# Editing a minibinder against nitrite reductase

The target is nitrite reductase [NAD(P)H] from Planctomycetota, possibly a single domain of it.

Target sequence: MNDDQPICLCFGVAKRKVIQFIRTEHPKTASQLSECFGAGTGCGWCRPYLEQLWKSETPESEALPDADQYALDRQNYRDEK

Starting minibinder: SNYWKKIYKKLGKVIIKFLRKKIKNSKSKKKAKRLKKKISRVSDMVDHITSQPKPLSKMTYEEHVEALKNILENYGLDPSVADTILQ

Every structure and effect on binding here is computed rather than measured, so treat each as a plausible guess.

## A67K

Problem: What happens when lysine replaces alanine in the binder's fourth helix?

Solution: With A67K, predicted binding is much weaker. A67 rests against the target's F11 and T41 and shares a backbone hydrogen bond with T41. The lysine design cannot be placed reliably, which suggests that a long, charged side chain does not fit where the backbones meet.

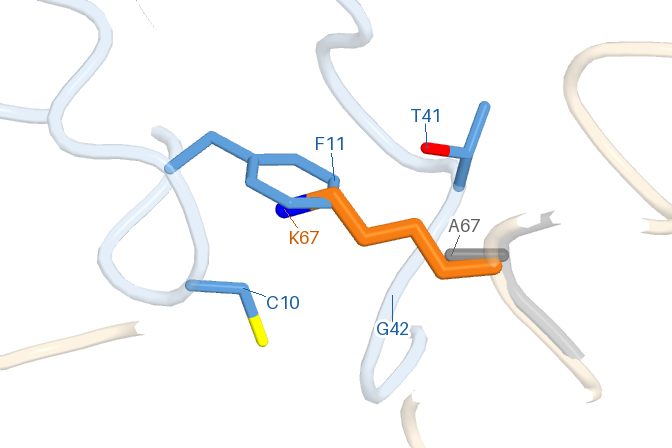
A67K is laid onto the earlier pose near target C10, F11, T41 and G42, with the old side chain gray, the new one orange and target residues blue. Here and below, any dashes link polar atoms that lie close in one sampled model; a bond that most other predictions lack is treated as absent in the text.

## R41Y

Problem: How does tyrosine compare with arginine in the binder's second helix?

Solution: R41Y improves the modelled interface and becomes the incumbent. Arginine lies against target F21 and E35 and forms salt bridges with E25 and E35. Tyrosine gives up those bridges to lie along F21 and E25, hydrogen bonding to the latter, and binder K37 also settles against E25. A flat ring may cover this patch better than a flexible chain.

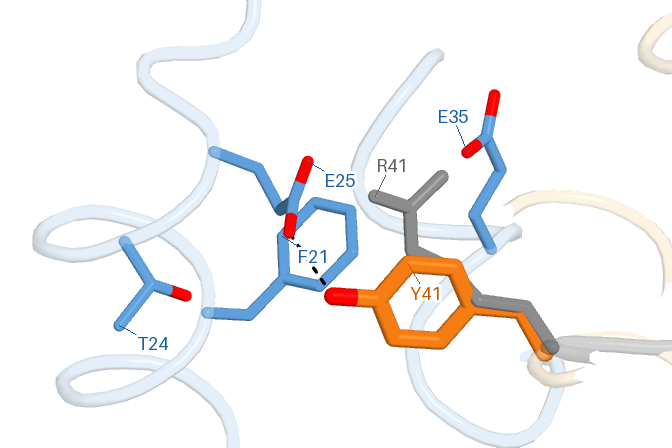
R41Y beside target F21, T24, E25 and E35.

## T60S

Problem: Does removing a methyl group from a binder loop matter?

Solution: T60S leaves predicted binding about the same, and the incumbent stays. Both threonine and serine only graze target R78, so the methyl probably contributes little.

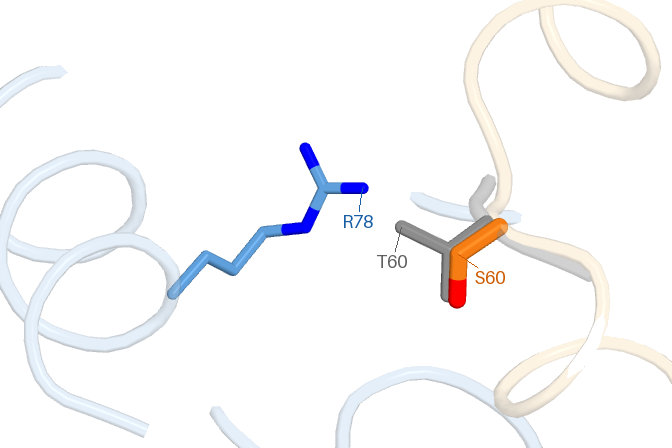
T60S near target R78.

## M59F

Problem: What does phenylalanine do in place of the neighbouring methionine?

Solution: The modelled interface deteriorates sharply with M59F. Either side chain contacts target C10 and F11, but binder Y8 and A67 now lose F11, and binder E63 loses target C43. Despite gains elsewhere, the rigid ring seems to disturb a fit that flexible methionine allows.

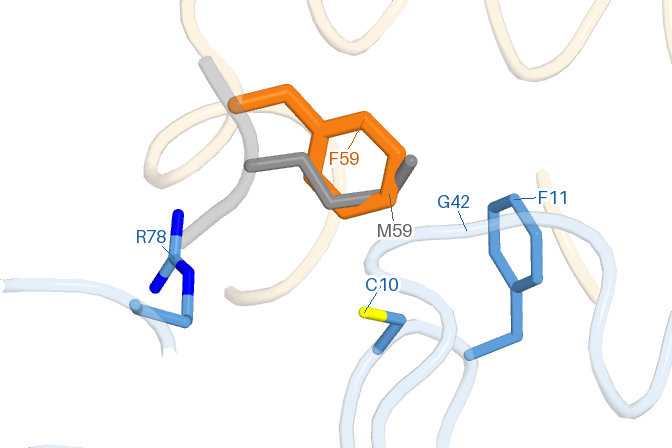
M59F with target C10, F11, G42 and R78.

## A67V

Problem: How does valine, a small hydrophobic residue, fare at binder position 67?

Solution: A67V makes the modelled interaction much weaker. Valine still touches target F11 and T41, but the backbone hydrogen bond to T41 disappears, as does the bond from binder H48 to target G12. Binder Y8 and M59 also lose packing. The branched side chain probably wedges the surfaces apart.

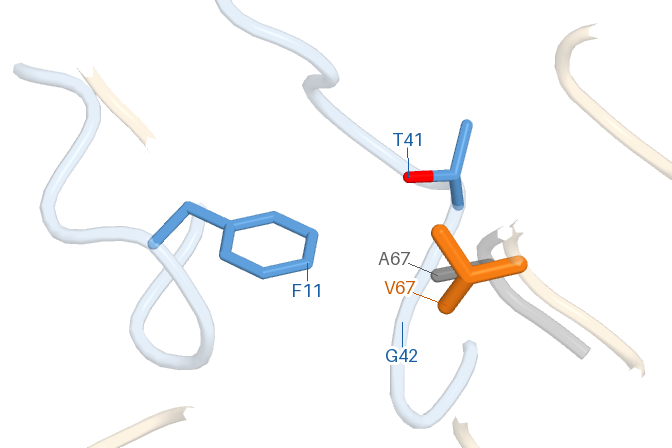
A67V beside target F11, T41 and G42.

## A67H

Problem: What about histidine's flat ring at the same position?

Solution: Predicted binding is far weaker with A67H, and no dependable pose emerges. Lysine, valine and histidine differ in chemistry but are all larger than alanine, so limited room beside target F11 and T41 is the likely common cause.

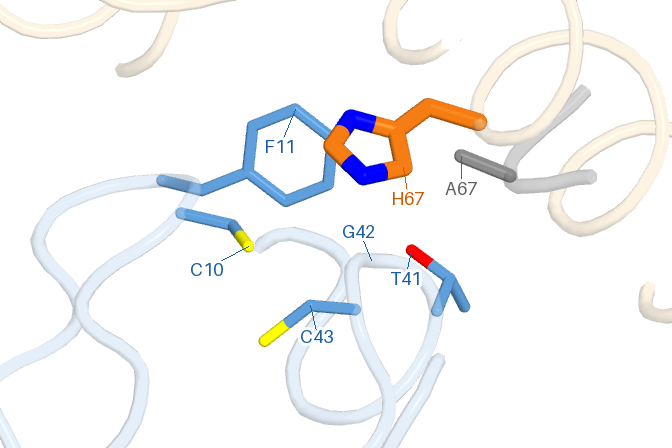
A67H with target C10, F11, T41, G42 and C43.

## Y41S

Problem: What if binder position 41 has a hydroxyl without a ring?

Solution: Y41S makes the modelled interface deteriorate greatly. Serine loses the packing against target F21 and E25 and the hydrogen bond to E25, leaving a faint touch on E35. It appears too short to reach across the gap.

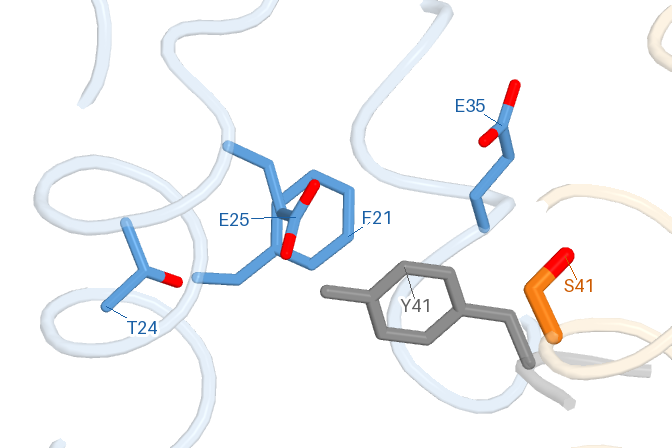
Y41S near target F21, T24, E25 and E35.

## P55Y

Problem: What follows from swapping proline for tyrosine in the binder's third helix?

Solution: The modelled interaction gets stronger with P55Y, which joins R41Y in the incumbent. Proline has no consistent contact with the target, whereas tyrosine lies across the target loop at L9, C10, F11 and G12. Binder Q52 also gains a hydrogen bond to the backbone of target F11. The added surface plausibly explains the gain, though removing proline may also relax the helix.

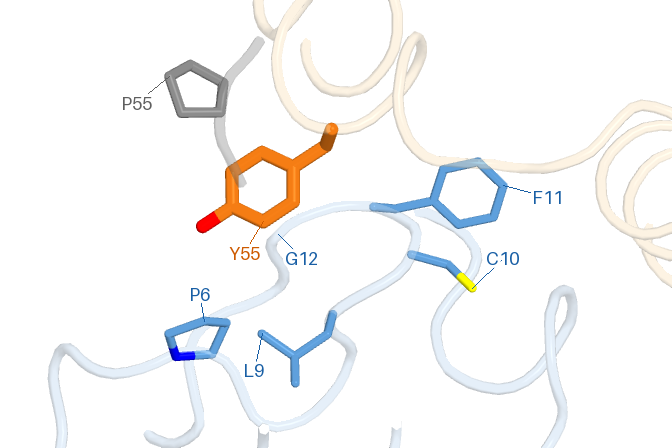
P55Y, with the old binder laid onto the new pose, near target P6, L9, C10, F11 and G12.

## I49L

Problem: Are isoleucine and leucine interchangeable at position 49 of the binder's second helix?

Solution: I49L weakens predicted binding. Both isomers contact target F11, and binder L56 now joins them, while binder Q52 loses its bond to the F11 backbone. Branching may affect the fit, but the contacts offer no clear explanation.

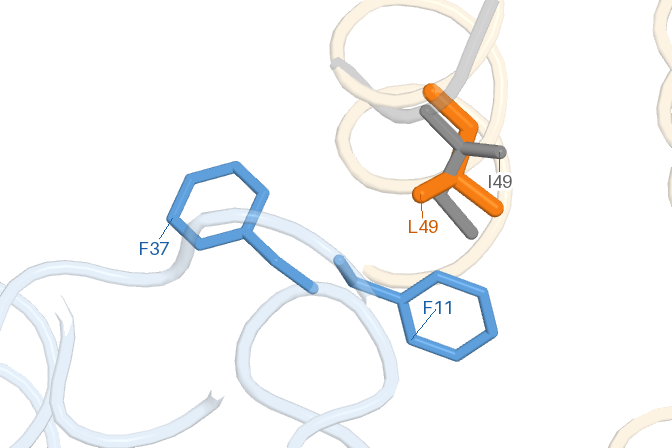
I49L beside target F11 and F37.

## N74L

Problem: How does a polar-to-hydrophobic edit play out in the binder's fourth helix?

Solution: Predicted binding is stronger with N74L, and the edit is carried forward. Asparagine touches and hydrogen bonds to target S34. Leucine gives up the bond but rests against both S34 and E35, while binder L56 gains contact with target F11. Covering the carbon atoms of these polar residues may be worth more than the hydrogen bond.

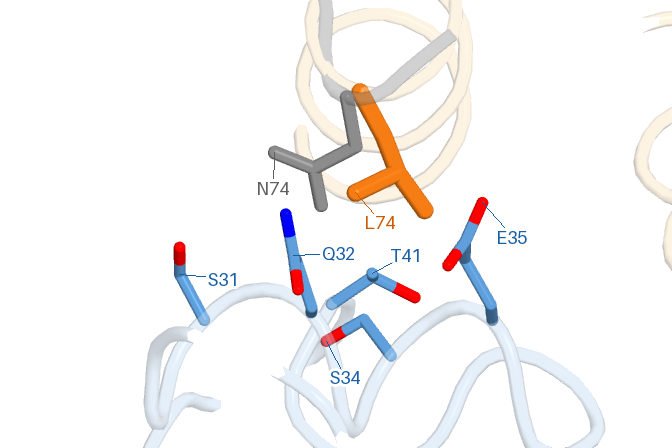
N74L with target S31, Q32, S34, E35 and T41.

## Q52T

Problem: What is the effect of shortening a polar side chain in a binder loop?

Solution: The modelled interaction holds steady with Q52T, so the incumbent keeps glutamine. Threonine loses the hydrogen bond to the backbone of target F11, and binder Y55 slips off target L9. Neither contact seems essential.

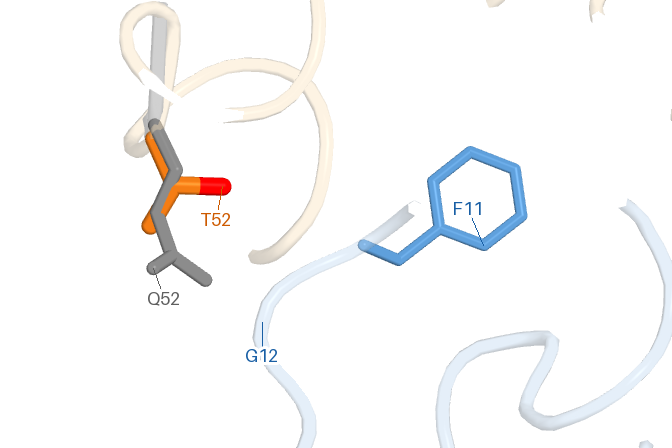
Q52T near target F11 and G12.

## Y41F

Problem: What if binder position 41 has a ring without a hydroxyl?

Solution: Y41F leaves predicted binding essentially unchanged, and tyrosine stays. Phenylalanine keeps the incumbent's packing against target F21, E25 and E35 and loses only the hydrogen bond to E25. Together with Y41S, this points to the ring as the useful part.

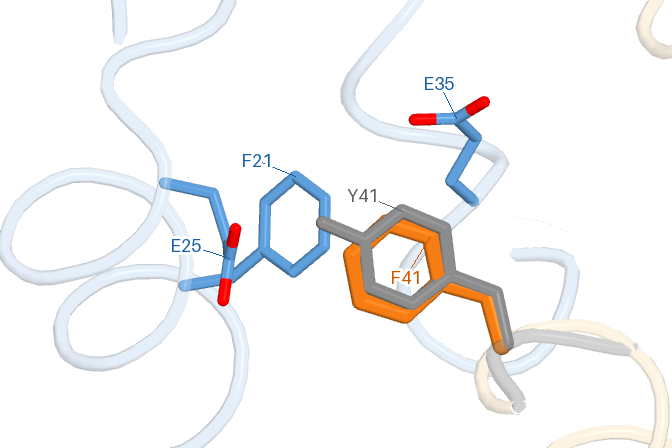
Y41F beside target F21, E25 and E35.

## E66S

Problem: How does serine compare with glutamate in the binder's fourth helix?

Solution: With E66S, the modelled interface deteriorates. Glutamate only skims target T41 and G42, whereas serine hydrogen bonds to their backbones. The contacts do not explain the decline, a reminder that added hydrogen bonds need not help.

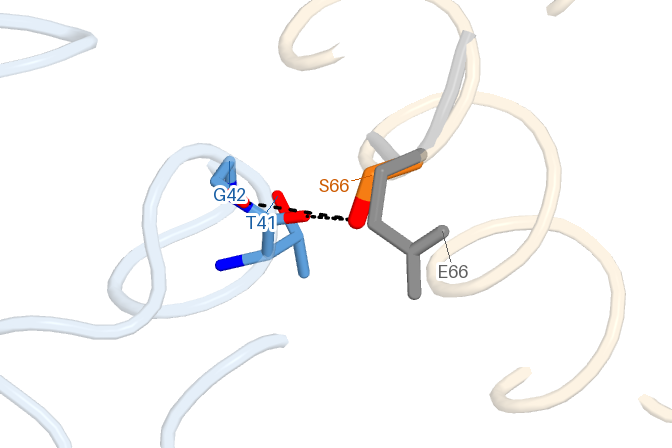
E66S near target T41 and G42.

## Y75Q

Problem: What happens when glutamine replaces a tyrosine farther along that helix?

Solution: Y75Q gives a weaker modelled interaction. Tyrosine leans on target E35, which glutamine hardly reaches. Binder A67 also loses its packing and backbone bond with target T41, and binder L56 leaves target F11. The ring may help seat the whole helix.

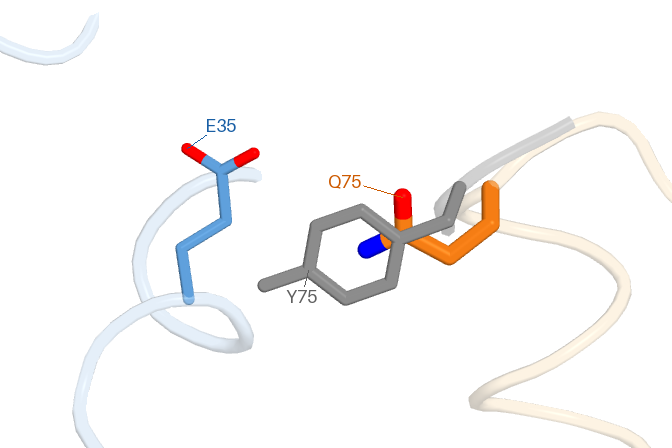
Y75Q beside target E35.

## E66D

Problem: What does a shorter acidic side chain do at binder position 66?

Solution: E66D makes no appreciable difference to predicted binding and is not adopted. Like glutamate, aspartate just brushes target T41 and G42. Set beside E66S, this hints that charge matters more than length here.

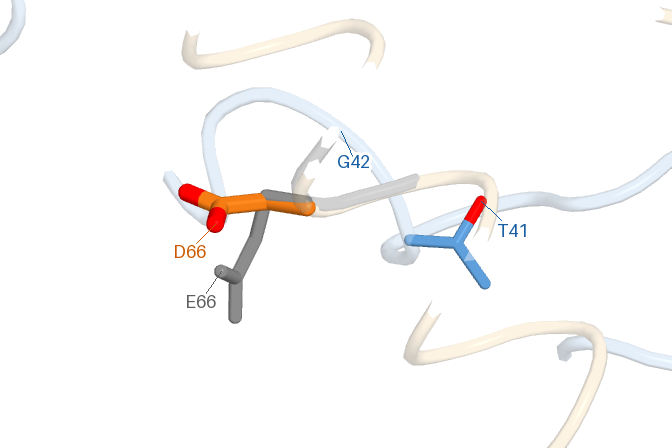
E66D with target T41 and G42.

## M59G

Problem: How does the design respond to having no side chain at binder position 59?

Solution: Predicted binding becomes much weaker with M59G. Packing against target C10 and F11 gives way to a marginal contact with target R78, and binder L56 loses F11 too. Glycine probably leaves a hollow and loosens the loop. Since phenylalanine also fares badly, shape seems to matter as well as bulk.

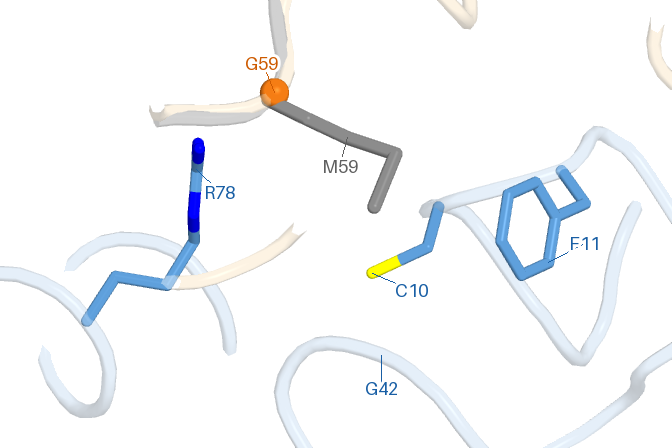
M59G near target C10, F11, G42 and R78.

## Y75I

Problem: How does a branched hydrophobic residue fare at binder position 75?

Solution: Y75I makes the modelled interaction far weaker. Isoleucine loses target E35 and finds no lasting contact in its place. As with glutamine, binder A67 parts from target T41 and binder L56 from target F11. Hydrophobicity alone apparently cannot replace tyrosine's reach and shape.

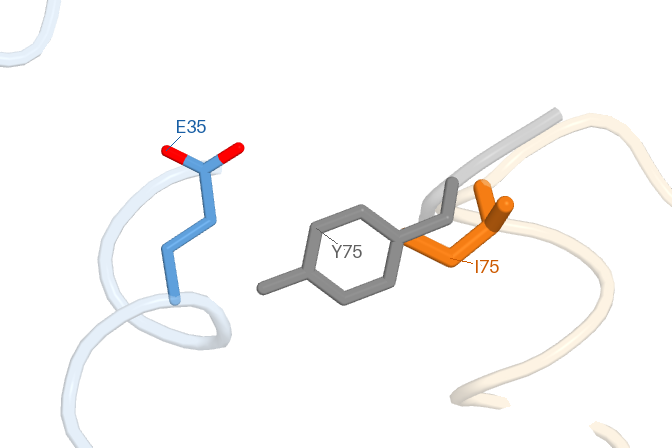
Y75I beside target E35.

## R41Y/P55Y/N74L

The best design overall carries R41Y/P55Y/N74L. Its predicted binding is much stronger than the starting design's, and its interface is modelled with confidence.

Final sequence: SNYWKKIYKKLGKVIIKFLRKKIKNSKSKKKAKRLKKKISYVSDMVDHITSQPKYLSKMTYEEHVEALKNILELYGLDPSVADTILQ

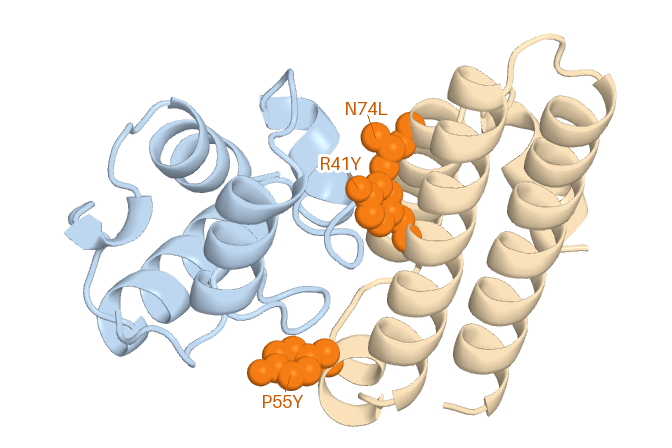
The final complex, with the target pale blue, the binder pale orange and the R41Y/P55Y/N74L side chains as orange spheres.

## What this target wants from a binder

The predictions favor a binder that wraps the target loop around F11, here using Y8, H48, I49, Y55, L56, M59 and A67, while bringing its own backbone close to target T41. Binder position 67 does best as alanine, 59 as flexible methionine and 49 as isoleucine, among the residues tried.

They also favor aromatic rings at binder position 41, against target F21 and E25, at 55, over the F11 loop, and at 75, against target E35. Leucine suits binder position 74, beside target S34 and E35, and an acidic residue suits binder position 66.

The edits to avoid, according to the predictions, are enlarging binder A67, replacing M59 with a ring or glycine, and removing the rings at 41 or 75. Close, well-shaped packing appears to count for more here than extra side-chain hydrogen bonds.